Student: A histidine sits among leucines on a helix of our target, the type II toxin-antitoxin system HicB family antitoxin from a candidate division KSB1 bacterium. What would suit such a surface?

Here is the target: MNKTQAGFIVLTVIFKFEDDVWTAECKELGTATFGDTIQEAERDIQEAILLHLNTLEQVGERERFFREHDIEIYPTKPQMMHIDLPFDPGILVSQRIEPVNQLVCA

And the starting nanobody: QVQLVESGGGLVQAGGSLKVSCAASGRGFRYYILAWFRQAPGKEREFVSGIWRDGSAKYADSVKGRFTISRDNTKNTVSLQMDSLKPEDTAVYYCAAAKASTGGFYLEKAYDYWGQGTQVTVSS

In silico complex, binder last:
Amino acid sequence: MNKTQAGFIVLTVIFKFEDDVWTAECKELGTATFGDTIQEAERDIQEAILLHLNTLEQVGERERFFREHDIEIYPTKPQMMHIDLPFDPGILVSQRIEPVNQLVCA
Amino acid sequence: QVQLVESGGGLVQAGGSLKVSCAASGRGFRYYILAWFRQAPGKEREFVSGIWRDGSAKYADSVKGRFTISRDNTKNTVSLQMDSLKPEDTAVYYCAAAKASTGGFYLEKAYDYWGQGTQVTVSS
């Protein structure tokens, strides 16, 4: 009856150097982390994103969270999204397309 | 990375109050999500309370209205004020820290660093 297929969400990660650490925040998910280097922050935010998504799915809260935060699941891999760059030159922005499982009624 | 050490546990009569504290060492304390878990004898460890970078807090239903979590980023401490204590609150209380997580904050796997625990005993 139920089966899963790949869906896609678009995520925006903002990196800043502040208070002697690199912070990374995923705007759509609200997850954030920090590291001593930008490479550490990038690795750790990717892990935090996956943990966040997997946990939401495991506890059955993903659909509510996506609805409340206006996160759309695309059925096919979307084209590169346009991102408004902030005026602050101390901010680095990265966009990523993350696959997610989507339940489909047969 | 961070090291966590709890203190303030003890014996208290039902209806009493107790405050447990957790001292953190290491960089970046203000960016951690901090939480208290507890484990009663023969039970699984369970979420008690958590506090985020912006100071917002969440509580397990069983302690809501009786317990208050707070953090002091100047002293690198997180504390749990426990009022109206019941015998059911008897447990080892653990301090935990995570760099990130909002969706599964009540799950142990969301937390990267743990203290050794402090015993709280509530007599009837």

Tutor: We can compare each variant with the best design so far, the reference. All structures and binding outcomes here are computed, not measured.

Student: What does G104E do in the binder's CDR3?

Tutor: It ties with the starting design in silico. Neither glycine nor glutamate gives a reliable placement on the target, so the start remains the reference.

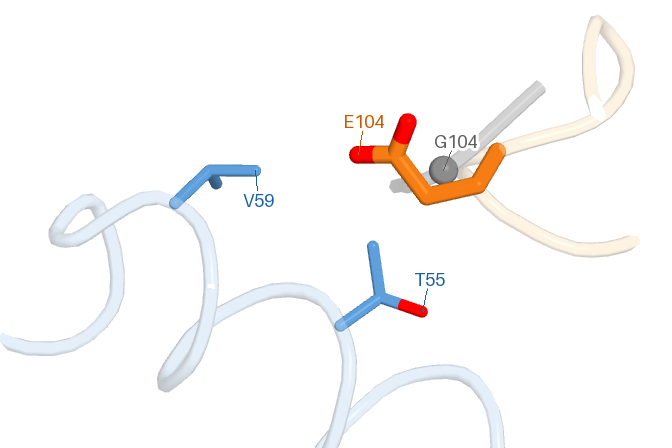
G104E near target Thr55 and Val59, with the old side chain gray, the new one orange and target residues blue. Dashes in these pictures mark polar contacts in a single prediction; some don't hold up in repeat predictions, and the text doesn't count them.

Student: And G104L?

Tutor: Another tie, so the reference stays. Leu104 does rest against the target's helical Thr55, but that contact brings no clear advantage.

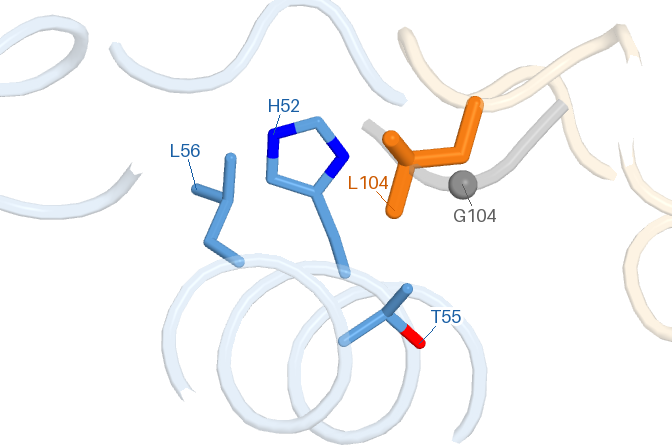
G104L with target His52, Thr55 and Leu56.

Student: What about K99R/G103F, both in CDR3?

Tutor: This variant outperforms the start and becomes the reference. Where there was no dependable pose, Arg99 now forms salt bridges with target Glu40 and Asp44, lies against Phe34 and makes a backbone hydrogen bond to Thr33. Phe103 nestles among target His52, Thr55, Leu56, Glu61 and Phe65, its backbone hydrogen-bonding to His52. Charge pairing and burial of the ring both plausibly help, but neither substitution can take sole credit.

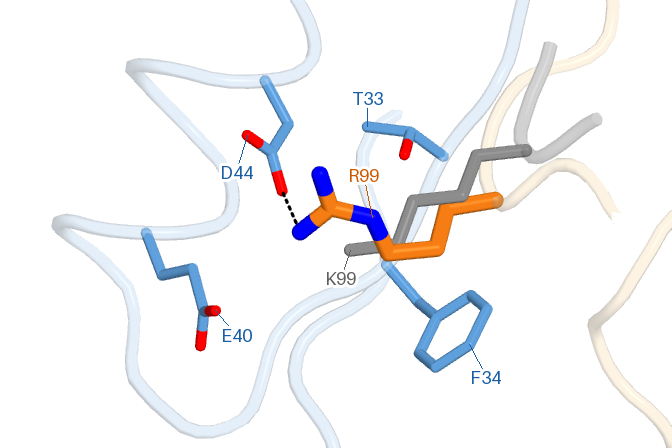
K99R with target Thr33, Phe34, Glu40 and Asp44.

Student: How does Y31R fare in CDR1?

Tutor: It outperforms the reference and is kept. Tyr31 hydrogen-bonds to target Asp19 and touches Val21, Thr23 and Phe34. Arg31 retains Val21 and Phe34 and makes a salt bridge with Asp19, so a positive charge seems to suit this acidic loop. In CDR3, Thr102 gains hydrogen bonds to the target backbone at Ala48 and His52, and Phe103 reaches target Val59.

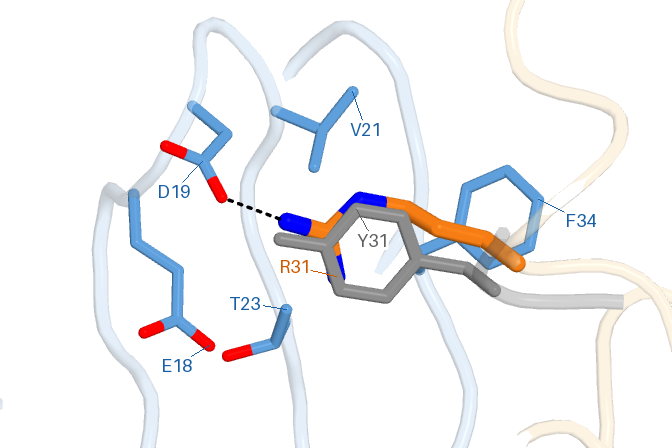
Y31R with target Asp19, Val21, Thr23 and Phe34.

Student: What happens with F103L?

Tutor: The variant underperforms in silico. Leucine preserves the backbone hydrogen bond and the contacts with target His52, Thr55 and Leu56, but loses Val59 and Glu61. The larger ring probably covers this patch more fully.

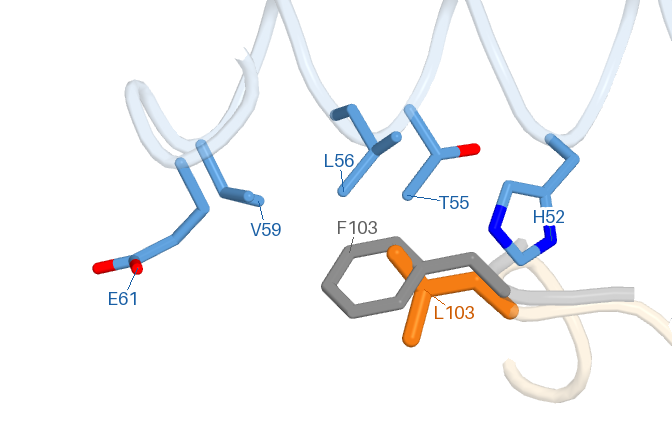
F103L with target His52, Leu56, Val59 and Glu61.

Student: And L107D, further along CDR3?

Tutor: It underperforms, so Leu107 stays. Leucine leans on target Thr55, whereas aspartate meets Leu51, and binder Thr102 and Lys109 both lose their contact with that leucine. A carboxylate is probably costly beside such a nonpolar surface.

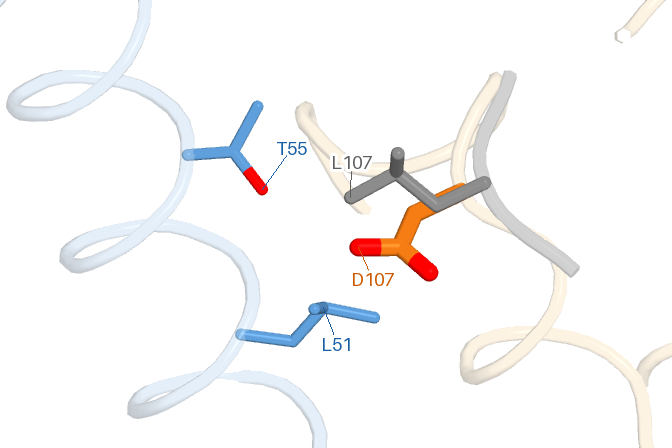
L107D with target Leu51 and Thr55.

Student: What comes of I33V/G104A?

Tutor: Together they outperform the reference, and both carry forward. Binder position 33, in CDR1, has no lasting target contact before or after. Gly104 only grazes target Leu51 and Thr55, while Ala104 settles against both. Binder Thr102 trades its hydrogen bonds to target Ala48 and His52 for packing with them, and lets go of Leu51. The added methyl may fill a small gap, though its effect cannot be separated from that of I33V.

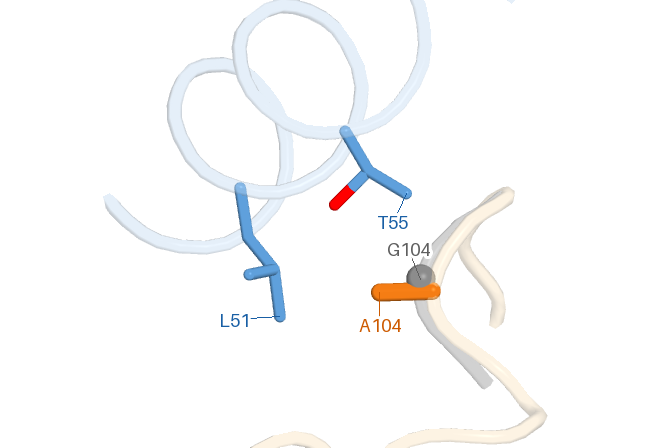
G104A with target Leu51 and Thr55.

Student: What about Y106F in CDR3?

Tutor: It outperforms in silico, giving a new reference. Tyr106 contacts target Thr55, and Phe106 adds Val59, which binder Phe103 also picks up. Removing the hydroxyl may let the ring sit better on this largely nonpolar stretch of helix. The gain comes despite a lost salt bridge between binder Arg27 and target Asp36.

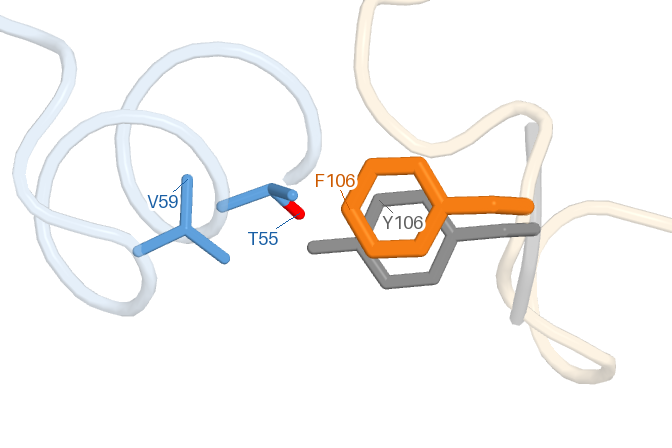
Y106F with target Thr55 and Val59.

Student: And A100F, in the same loop?

Tutor: That underperforms by a wide margin. Ala100 only brushes target Ala32, Thr33 and Ala48, and with phenylalanine the binder has no reliable placement. There may be too little room between strand and helix for a ring.

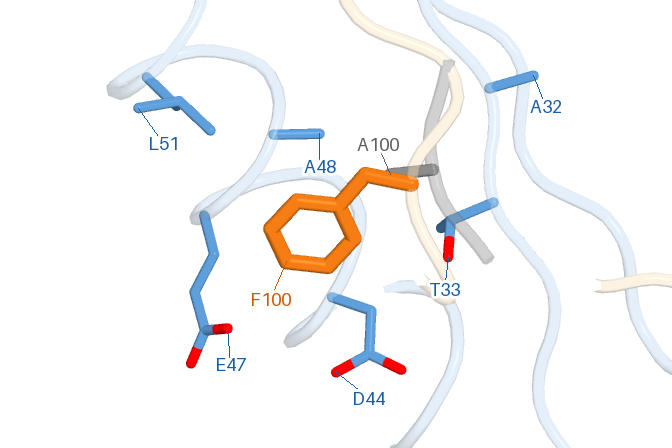
A100F with target Ala32, Thr33 and Ala48.

Student: How does F103H compare?

Tutor: It underperforms the reference. Histidine keeps the backbone hydrogen bond, still touches target His52 and Leu56, and hydrogen-bonds to Glu61, but gives up Thr55 and Val59. As with leucine, reduced nonpolar coverage is a likely cause.

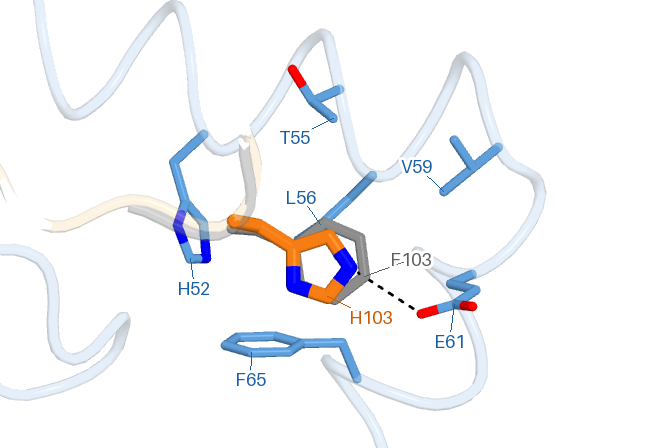
F103H with target His52, Thr55, Val59 and Glu61.

Student: What does A104F do?

Tutor: It underperforms badly in silico. Ala104 meets target Leu51 and Thr55, while Phe104 lies against His52, Thr55 and Leu56. Binder Thr102 loses target Thr31, Ala48 and His52, suggesting that the ring displaces the loop. New hydrogen bonds from binder Ser101 and Lys109, to target Thr31 and Gln58 respectively, do not compensate.

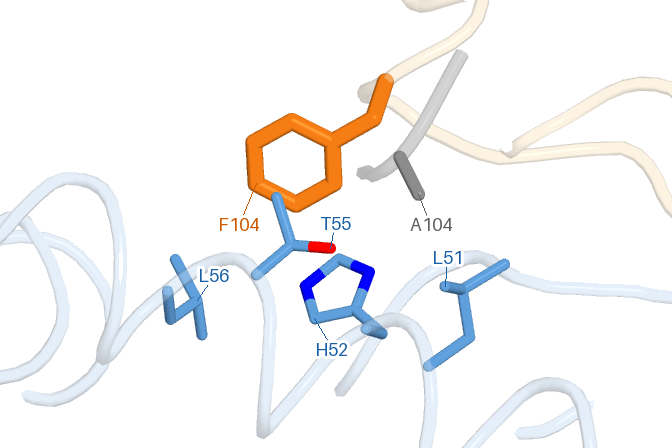
A104F with target Leu51, His52, Thr55 and Leu56.

Student: And A100L?

Tutor: This variant underperforms. Leucine makes fuller contact with target Ala48 than alanine does, and binder Arg27, Arg99 and Ser101 gain polar contacts. Yet Thr102 again comes away from target Thr31, Ala48 and His52, so the extra bulk seems to unseat its neighbour.

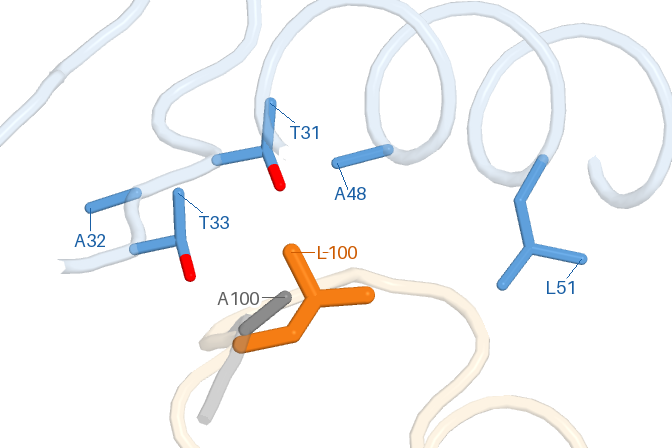
A100L with target Thr31, Ala32 and Ala48.

Student: What about G28F in CDR1?

Tutor: It comes out level, and the reference stands. Glycine skims target Phe34, while phenylalanine rests on both Val21 and Phe34. The contacts do not explain why this brings no gain.

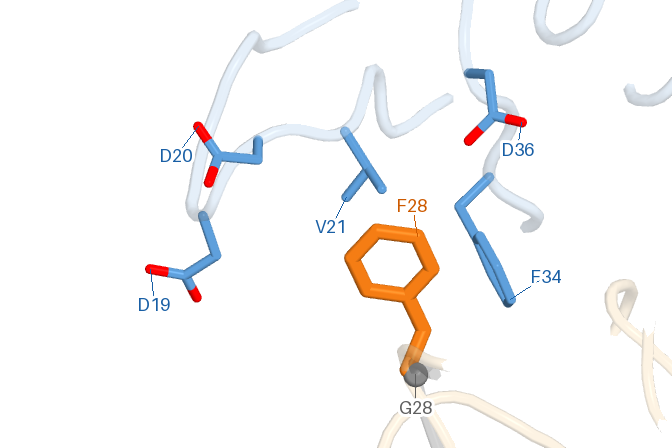
G28F with target Val21 and Phe34.

Student: And R31K/S101H, across CDR1 and CDR3?

Tutor: The pair roughly matches the reference and is not adopted. Lys31 keeps the salt bridge to target Asp19 and the contacts with Val21 and Phe34, but lacks the bridge Arg31 now makes to Glu18. Binder Arg30 also loses its bridge to Asp19. His101 drops serine's extra hydrogen bond to target Ala32 but retains the backbone-to-backbone one. Preserving the charge and the backbone pairing may be enough.

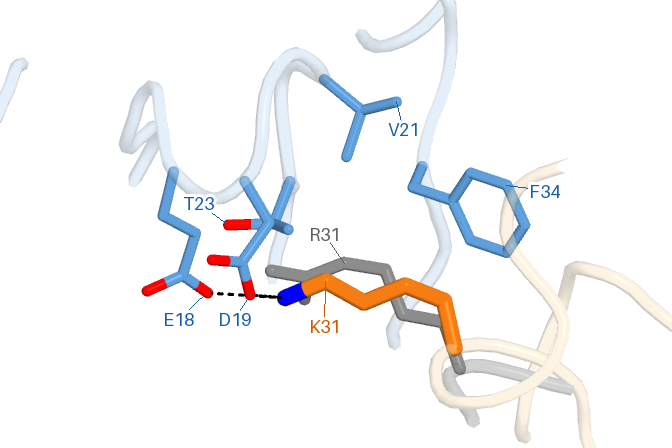
R31K with target Glu18, Asp19, Val21 and Phe34.

Student: How does T102W fare?

Tutor: It underperforms severely. Thr102 tucks against target Thr31, Ala48 and His52, whereas tryptophan leaves the binder without a credible pose. The indole is probably too large for that niche.

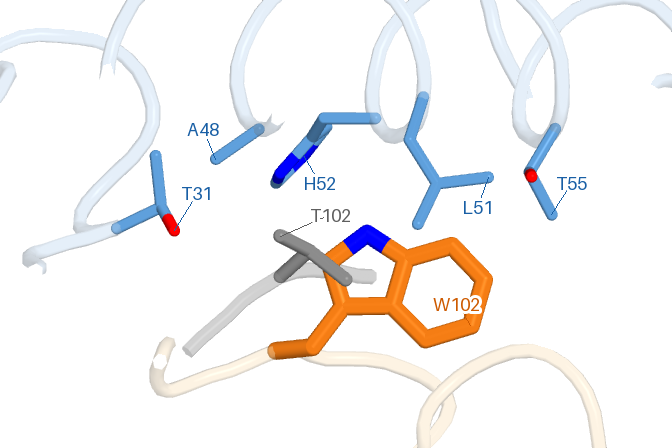
T102W with target Thr31, Ala48 and His52.

Student: What about R99K/A100Y?

Tutor: In silico, this variant greatly underperforms. Lys99 retains arginine's contacts with target Phe34, Glu40 and Asp44, adding hydrogen bonds to Thr33 and Phe34. Tyr100 reaches beyond alanine's light contacts to lie against target Asp44, Glu47 and Ala48, hydrogen-bonding to Glu47. Binder Thr102, however, loses its packing. The other variants at position 100 make tyrosine the likelier cause, though R99K is not isolated.

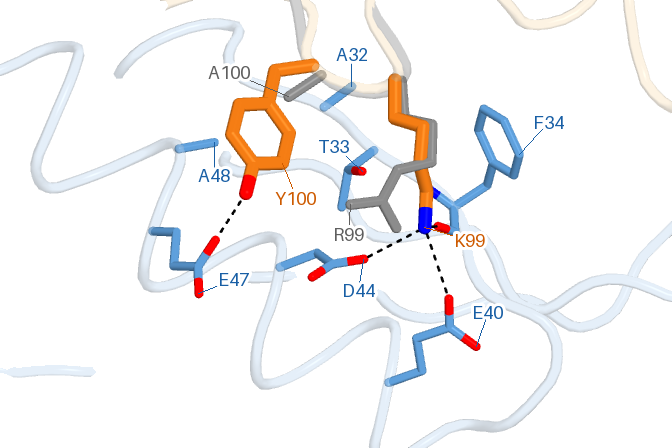
R99K/A100Y with target Glu40, Asp44, Glu47 and Ala48.

Student: Which design comes out best overall?

Tutor: The one carrying Y31R/I33V/K99R/G103F/G104A/Y106F. It far outperforms the start in silico, with a confidently predicted interface.

Its sequence is: QVQLVESGGGLVQAGGSLKVSCAASGRGFRRYVLAWFRQAPGKEREFVSGIWRDGSAKYADSVKGRFTISRDNTKNTVSLQMDSLKPEDTAVYYCAAARASTFAFFLEKAYDYWGQGTQVTVSS

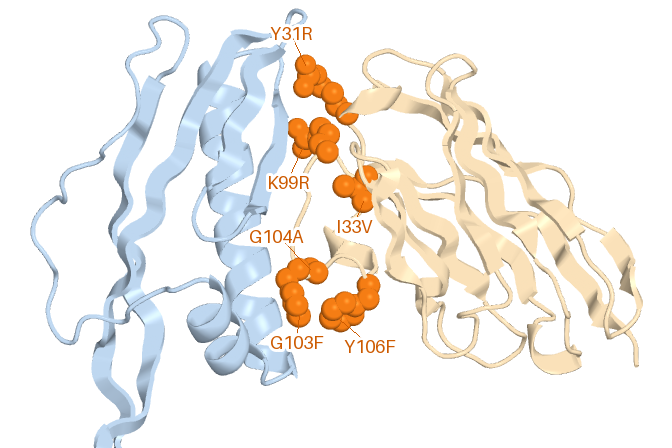
The whole final complex, with the target pale blue, the binder pale orange and side chains that differ from the start as orange spheres.

Student: So what does this target want from a binder?

Tutor: The predictions favor positive charges facing its acidic patches: binder Arg30 and Arg31 by the Glu18 and Asp19 patch, and Arg99 by Glu40 and Asp44. Binder Arg31, Tyr32 and Arg99 also surround target Phe34, while Ser101 pairs with the target backbone at Ala32.

Along the target's helical surface from Leu51 to Val59, they favor nonpolar binder residues: phenylalanine at 103 beside target His52, another at 106, and a compact alanine at 104. Where strand meets helix, they favor the binder's small Ala100 and Thr102.

They argue against bulk at 100 or 102, phenylalanine at 104, leucine or histidine at 103, and aspartate at 107. Extra contacts are not predicted to pay when they pull Thr102 out of its niche.